# Tuning a minibinder against a bacterial nucleotidyltransferase family protein

The target is a bacterial protein of the nucleotidyltransferase family, possibly a single domain of it.

Target sequence: MNLVTAVQALVDAGVDFVIIGGWSAILHGSSFNTNDLDLCFSRRTENLRRLARALAAFHPRLRDLPEDVPFVWDEVTLRNGTIFTLSTDCGAIDLLAEVSGLGGFEEVKASSILVRAFDRDVWTLDLPNLIRAKRAAGREKDLRVLPELEGLLEAEQEE

The site consists of a long loop, a short helix and a neighbouring strand. The binder is a helical minibinder of 66 residues.

Starting binder: NRERRRERWKKYRMNPQNMDMLKFQLKRAKEILKENPDLSPEERKKLEKVIKYLEEIIKELEEAMQ

Here is the predicted structure of the unmutated complex.
Amino acid sequence: MNLVTAVQALVDAGVDFVIIGGWSAILHGSSFNTNDLDLCFSRRTENLRRLARALAAFHPRLRDLPEDVPFVWDEVTLRNGTIFTLSTDCGAIDLLAEVSGLGGFEEVKASSILVRAFDRDVWTLDLPNLIRAKRAAGREKDLRVLPELEGLLEAEQEE
Amino acid sequence: NRERRRERWKKYRMNPQNMDMLKFQLKRAKEILKENPDLSPEERKKLEKVIKYLEEIIKELEEAMQ
């Protein structure tokens, strides 16, 4: 599994995306551990084309269906939905057009910071909005990480 | 076999997103076949197998939902 390769391919293809979820927490200094990559993506037509091309080499399939179920991976499929839970050659990648508590890509991007990671410049949620998104999602795993994230935020604000 | 396949599908039938996505995938595969009359014989045959398999899966899931 090599999520670094997937992120680099997305950046190099000019895909407009924001790293969210567990990797966003890690980028802010959380000790959270995840093997999944969660991304918010723009639904603009050219971005869907770039996204489809960038991940095609990693053979995306729907993770929640049996391995032998065919999956047509293209721009039209991406336009058809707002959430894609994928299995790829680089690992598990979740694509979201909207993020609970924040909204669509434009709102998510406006709540983002640019950081250096994966040997590239990447966008990820700022810490306040990462906390907001995890509260809104409300899953047990999301709520479990909140005390650490809130502590990280307090440490930043004491500067 | 069909009984083993039904058992595997039971956990997926209560998720309407999976059925909707499968139906969309079938429609999309048929559109690709229609929009690309110059596909190679091998590519056409592969896509026709995808279409047939998706039709079978959707039929089996619909039967399991009864």

The target loop, from Leu62 to Asp74, mixes nonpolar side chains with acidic ones. Val76, Thr77 and Asn80 lie in the target helix, and Ile83, Phe84 and Thr85 in the strand. Initially, binder helix 1 meets target Pro66 and Asp68, helix 2 spans the target's loop and helix, and helix 3 covers target Asp68 to Pro70.

All structures, and all judgments of whether binding rises, falls or holds, are computed rather than measured. Each design is made from the best one so far, called the parent, and compared with it.

## Design 1: Q25R + A29K + L54A

Q25R + A29K + L54A is predicted to weaken binding greatly. In the parent's helix 2, Gln25 hydrogen-bonds to target Thr77 and the Val72 backbone, while Ala29 only grazes Val72. Leu54 in helix 3 rests on target Pro70. The variant cannot be placed reliably, and no single change can be blamed.

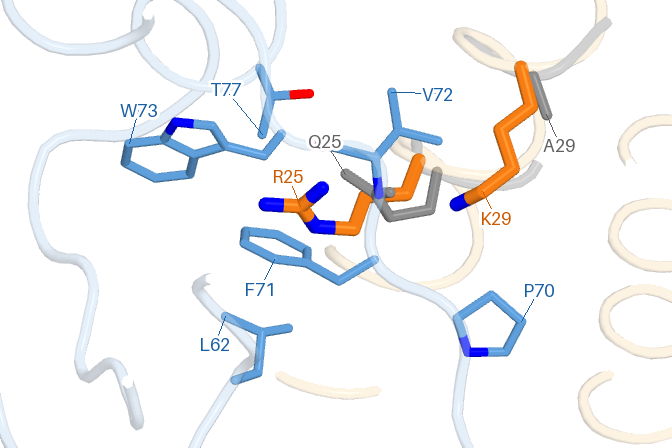
Q25R and A29K overlaid on the parent's pose, with old side chains gray, new ones orange and target residues, including Phe71, Val72 and Thr77, blue. The close-ups each come from a single predicted structure, whose polar contacts are dashed; the discussion ignores those that don't recur across predictions.

## Design 2: R28Y

The computed result for R28Y is much tighter binding. Arg28, in binder helix 2, lies against target Val72 and Val76 and forms a salt bridge with Asp74. Tyrosine touches the same residues and hydrogen-bonds to Asp74, so its ring may cover the valines better while still offering the acid a partner.

Elsewhere, binder Asn15 and Asn18 gain hydrogen bonds to target Thr85 and the Arg63 backbone, respectively, and binder Gln17 reaches target Ile83. Binder Arg8 loses its salt bridge to target Asp68. R28Y is carried forward.

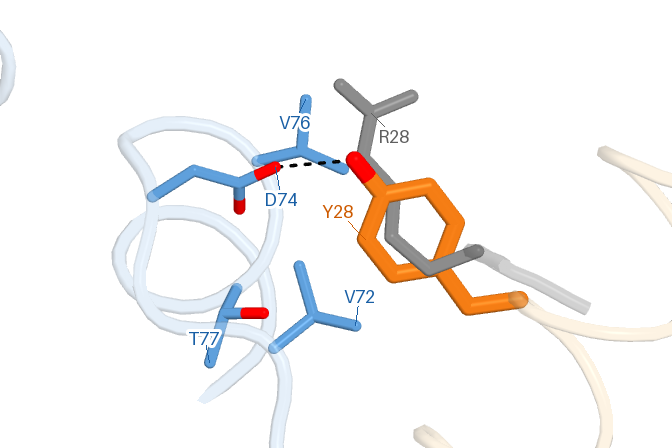
R28Y beside target Val72, Asp74, Val76 and Thr77.

## Design 3: R8I + M14P + M21N

The R8I + M14P + M21N variant has stronger predicted binding than the parent. In helix 1, Ile8 touches target Pro66, where Arg8 had no lasting contact. Binder loop position 14 has no steady partner before or after. In helix 2, Asn21 keeps methionine's contacts with target Leu62 and Phe84, gives up Phe71 and Thr77, and hydrogen-bonds to the Ile83 backbone. Binder Trp9 also gains target Leu65.

This comparison alone cannot divide the credit. All three changes are carried forward.

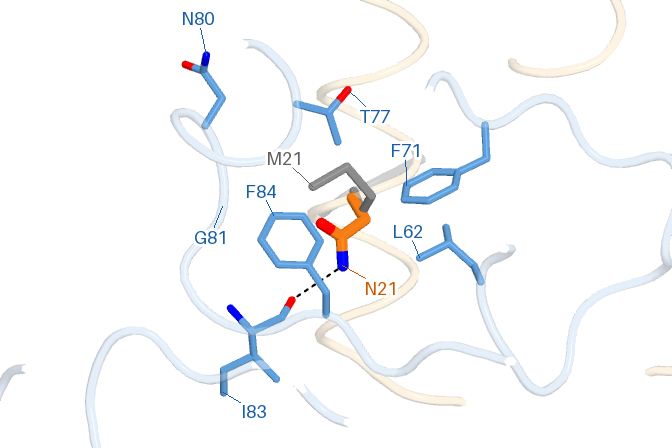
M21N among target Leu62, Phe71, Thr77, Ile83 and Phe84.

## Design 4: N18Q

Introduced into the parent, N18Q produces a loss in predicted binding. This helix 2 residue still bonds to the target's Arg63 backbone, but leaves Leu65 and now touches Thr85 without a hydrogen bond. Binder Asn15 loses its own bond to Thr85. The longer amide probably fits this polar network less well.

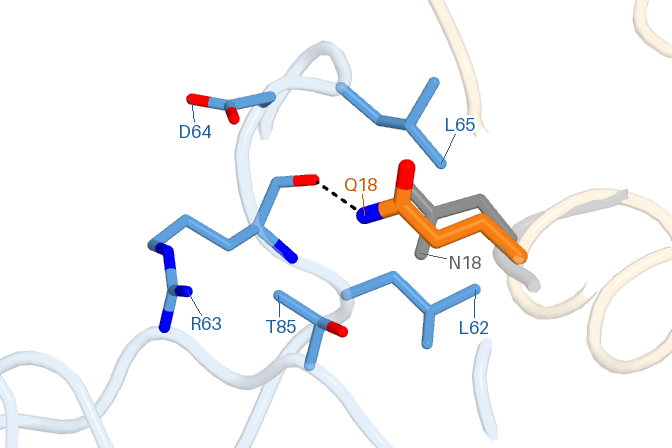
N18Q near target Arg63, Leu65 and Thr85.

## Design 5: N21M

Once N21M is made, the binder is expected to grip more loosely than the parent. Methionine regains target Phe71 and Thr77, but cannot hydrogen-bond to the Ile83 backbone as asparagine does. Binder Asn15 also loses its bond to target Thr85, and binder Phe24 leaves target Val76. This reversal isolates one change from design 3, showing that Asn21 contributes in its own right.

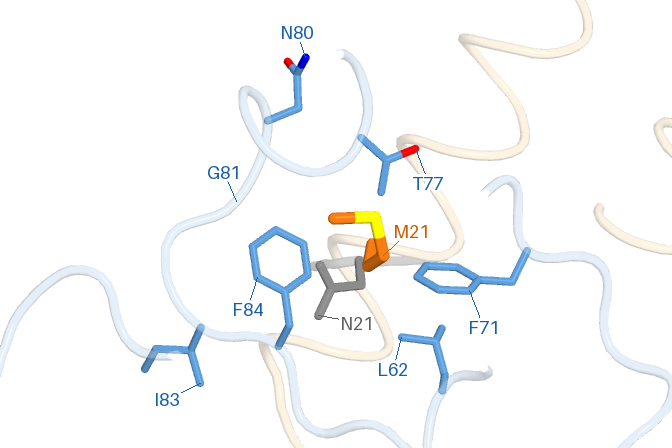
N21M with target Leu62, Phe71, Thr77, Ile83 and Phe84.

## Design 6: Y28L

Y28L sharply weakens predicted binding, and no dependable pose emerges. Leucine could in principle suit target Val72 and Val76, but it lacks both tyrosine's broad ring and the hydroxyl that reaches target Asp74. Either absence may matter.

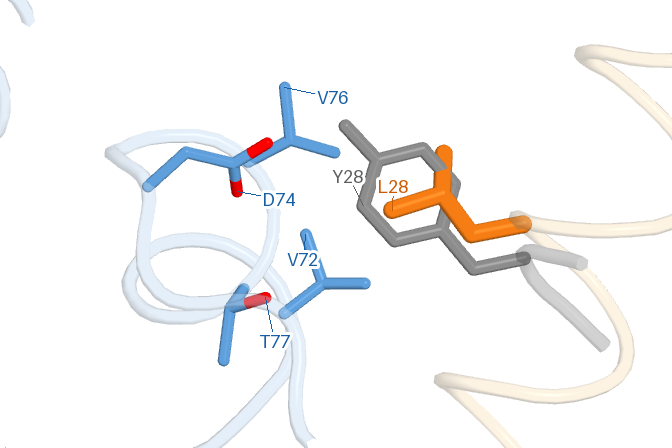
Y28L facing target Val72, Asp74 and Val76.

## Design 7: F24Y

For F24Y, the computation gives much weaker binding. The parent's Phe24, in helix 2, sits against target Val76, Thr77 and Asn80. An added hydroxyl might crowd that surface or be buried without a partner, but the variant's placement is too uncertain to tell.

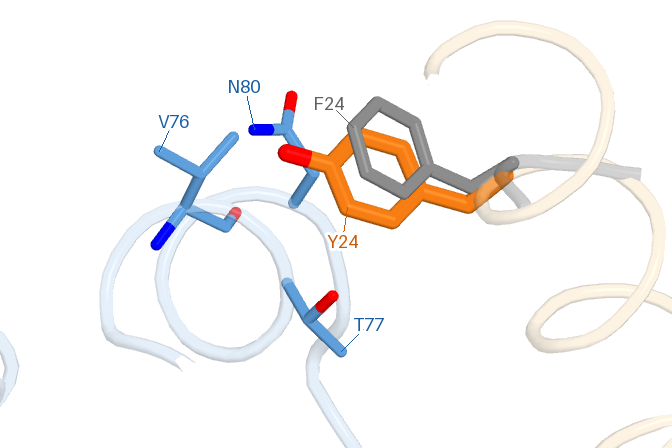
F24Y overlaid on the parent's pose beside target Val76, Thr77 and Asn80.

## Design 8: L54V

The L54V variant's modelled binding is weaker than the parent's. Valine still touches target Pro70, yet binder Ile8, Asn18 and Leu22 lose contact with target Pro66, Leu65 and Leu62, respectively. A shorter side chain that branches near the backbone may alter how the helices sit along the target loop.

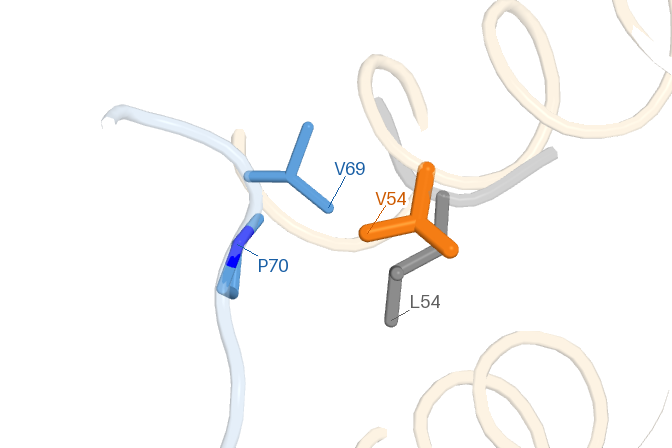
L54V next to target Val69 and Pro70.

## Design 9: Y28W

Placed in the parent, Y28W produces a large loss in predicted binding. Tryptophan is aromatic too, but it is bulkier and carries its hydrogen-bond donor elsewhere. It may be unable to cover the target valines while reaching Asp74, though there is no trustworthy pose to confirm this.

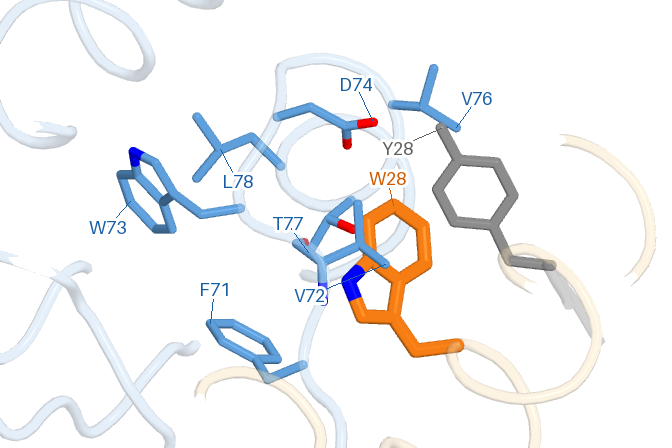
Y28W overlaid on the parent's pose near target Val72, Asp74 and Val76.

## Design 10: L54Q

With L54Q, the binder is predicted to hold the target far more loosely. Glutamine keeps the contact with target Pro70, but distant contacts shift. Binder Ile8 loses target Pro66, and binder Trp9 and Asn18 lose target Leu65, which binder Pro14 now touches. Asn18 gains target Leu62 and a bond to the Thr85 backbone. A polar group in this nonpolar spot may disturb the binder's seating.

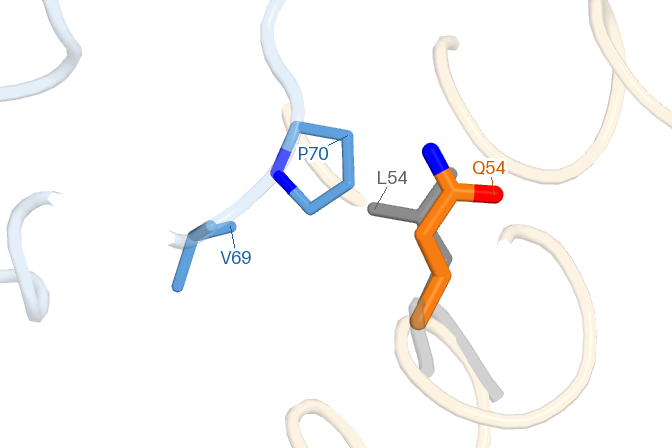
L54Q beside target Val69 and Pro70.

## Design 11: Y12F + N21S + V50I

Y12F + N21S + V50I greatly weakens modelled binding. The changes remove the hydroxyl from binder loop residue Tyr12, which touches target Asp64, shorten binder Asn21, which bonds to target Ile83, and enlarge Val50 of helix 3 beside target Pro70. The bound arrangement is unresolved, and the effects cannot be separated.

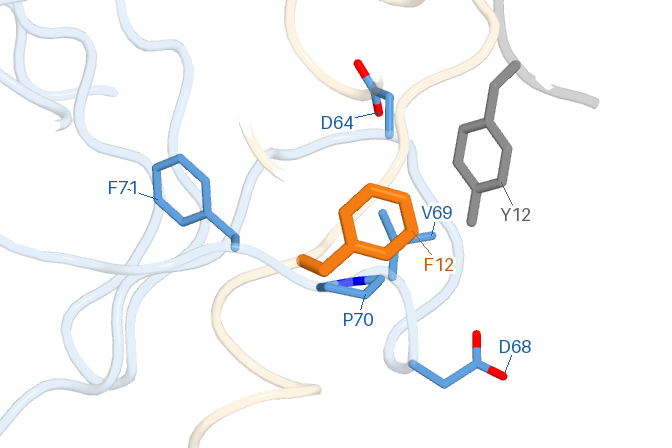
Y12F overlaid on the parent's pose, with target Asp64, Asp68 and Pro70.

## Design 12: N21D

Much weaker binding is computed for N21D, with no reliable pose. Aspartate has nearly the shape of asparagine, but is charged and lacks its hydrogen-bond donor. It plausibly suits neither the target's Ile83 backbone nor its nonpolar Leu62 and Phe84.

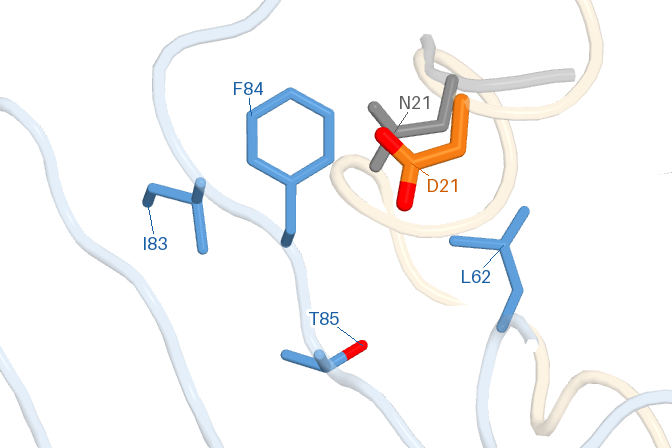
N21D overlaid on the parent's pose among target Leu62, Ile83, Phe84 and Thr85.

## Design 13: N21L

The N21L variant is predicted to bind far more weakly than the parent, and its position on the target is uncertain. Leucine matches the nonpolar character of target Leu62 and Phe84, but its side chain cannot bond to the Ile83 backbone. As with methionine, nonpolar contact seems a poor substitute.

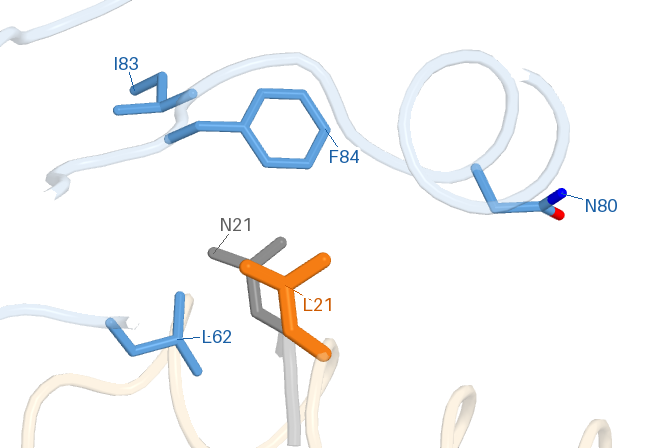
N21L near target Leu62, Asn80, Ile83 and Phe84.

## Design 14: Y28R

Returning to arginine with Y28R produces a large loss in computed binding. Binder Arg28 restores the salt bridge with target Asp74, touches Val76 and hydrogen-bonds to Thr77, but no longer covers Val72. Pairing opposite charges appears to be worth less here than tyrosine's ring and hydroxyl together.

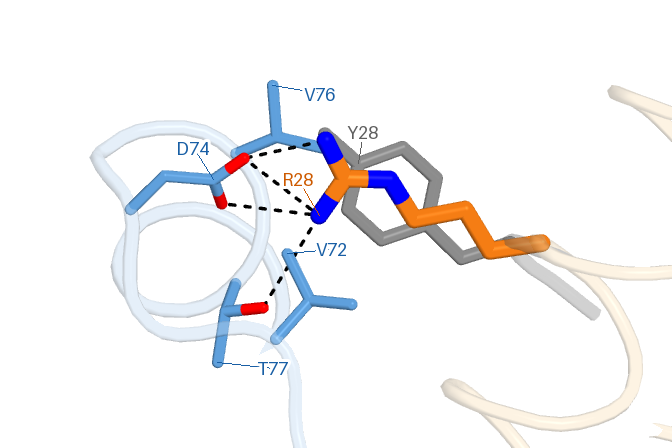
Y28R with target Val72, Asp74, Val76 and Thr77.

## Design 15: N21W

Once N21W is made, the expected grip is much looser, and no convincing pose is found. Tryptophan is probably too large for the space by target Leu62 and Phe84, and unlikely to reproduce asparagine's bond to the target backbone.

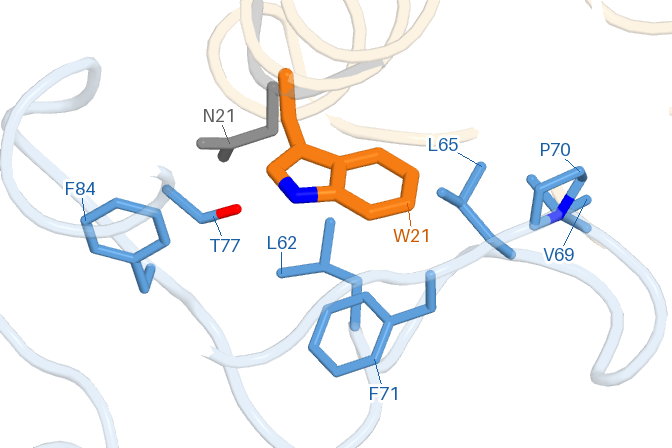
N21W among target Leu62, Phe71, Thr77 and Phe84.

## Design 16: V50D

V50D improves predicted binding. Both valine and aspartate at this helix 3 position touch target Pro70, and no contacts change elsewhere, so the contacts do not explain the gain. V50D is carried forward.

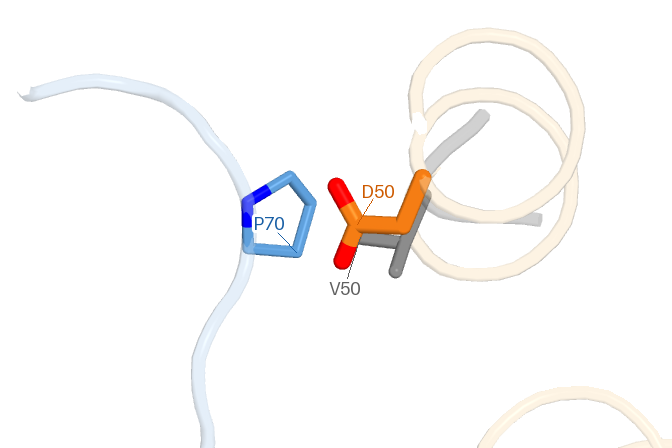
V50D beside target Pro70.

## Design 17: L54M

The computation for L54M gives weaker binding. Methionine maintains contact with target Pro70, but binder Tyr12 and Asn15 both lose target Asp64, including the hydrogen bond from Asn15. As with valine and glutamine, the losses are distant, suggesting that leucine's shape helps position the binder.

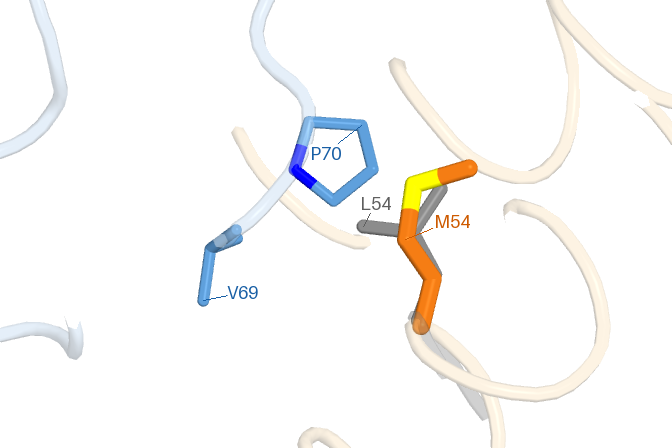
L54M next to target Val69 and Pro70.

## Design 18: D50H

Predicted binding of the D50H variant is far weaker than the parent's. Histidine removes a negative charge and puts a ring beside target Pro70. Since neutral valine also allows a bound pose, bulk may be part of the problem, but this variant yields no firm pose to check.

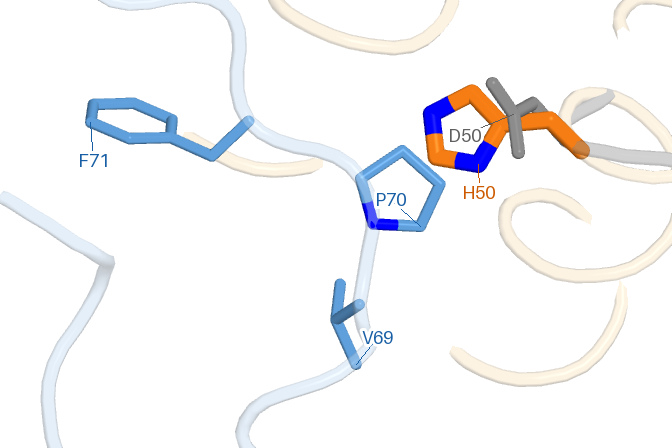
D50H overlaid on the parent's pose near target Val69, Pro70 and Phe71.

## Design 19: Q17E + Y28T + Y53M

Introduced together, Q17E + Y28T + Y53M produce a large loss in predicted binding and leave the pose undetermined. In the parent, Gln17 of helix 2 touches target Ile83 and Thr85, and Tyr28 bonds to target Asp74. Tyr53 of helix 3 lies along target Asp68 to Pro70 and bonds to Asp68. Losing Tyr28 is a likely contributor, given its other replacements, but no change is isolated here.

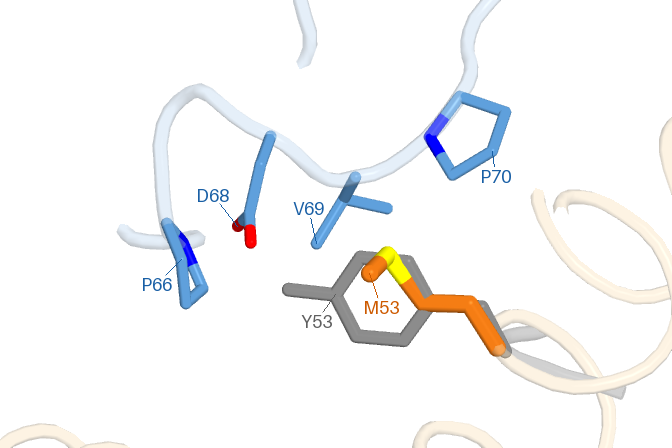
Y53M with target Pro66, Asp68, Val69 and Pro70.

## The resulting binder

The best is design 16, which carries R8I + M14P + M21N + R28Y + V50D. It is predicted to bind far better than the starting binder, and its interface is modelled with confidence.

Final binder: NRERRREIWKKYRPNPQNMDNLKFQLKYAKEILKENPDLSPEERKKLEKDIKYLEEIIKELEEAMQ

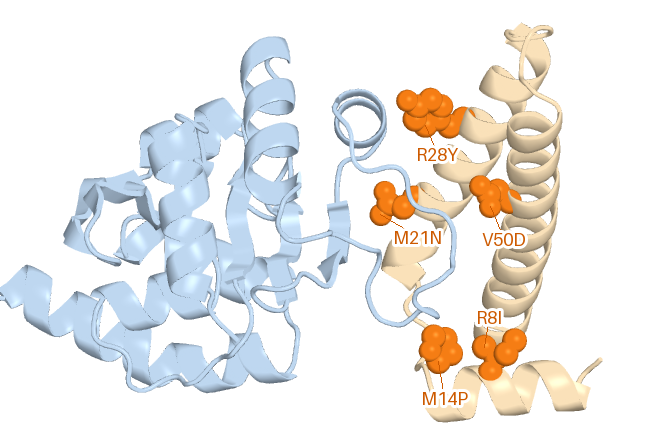
The final complex, with the target pale blue, the binder pale orange and side chains that differ from the start as orange spheres.

## What this target wants

The predictions favor a helix 2 that combines nonpolar packing with well-placed, uncharged hydrogen-bonding groups. Binder Tyr28 covers target Val72 and Val76 while bonding to Asp74, and binder Phe24 lays a plain ring on the target helix. Short amides are preferred at binder positions 18 and 21, where they reach the target backbone at Arg63 and Ile83. Binder Gln25 bonds to target Val72 and Thr77, though its role is not tested alone.

On helix 3, the predictions favor Leu54 and Asp50 against target Pro70, the aspartate for unexplained reasons. Binder Tyr53 bonds to target Asp68, while binder Trp9, Tyr12 and Asn15 line target Asp64 to Pro66. These also lack individual tests.

The changes to avoid, by these predictions, are leucine, tryptophan or arginine at binder position 28; nonpolar, bulky or acidic residues at 21; glutamine at 18; tyrosine at 24; histidine at 50; and valine, methionine or especially glutamine at 54.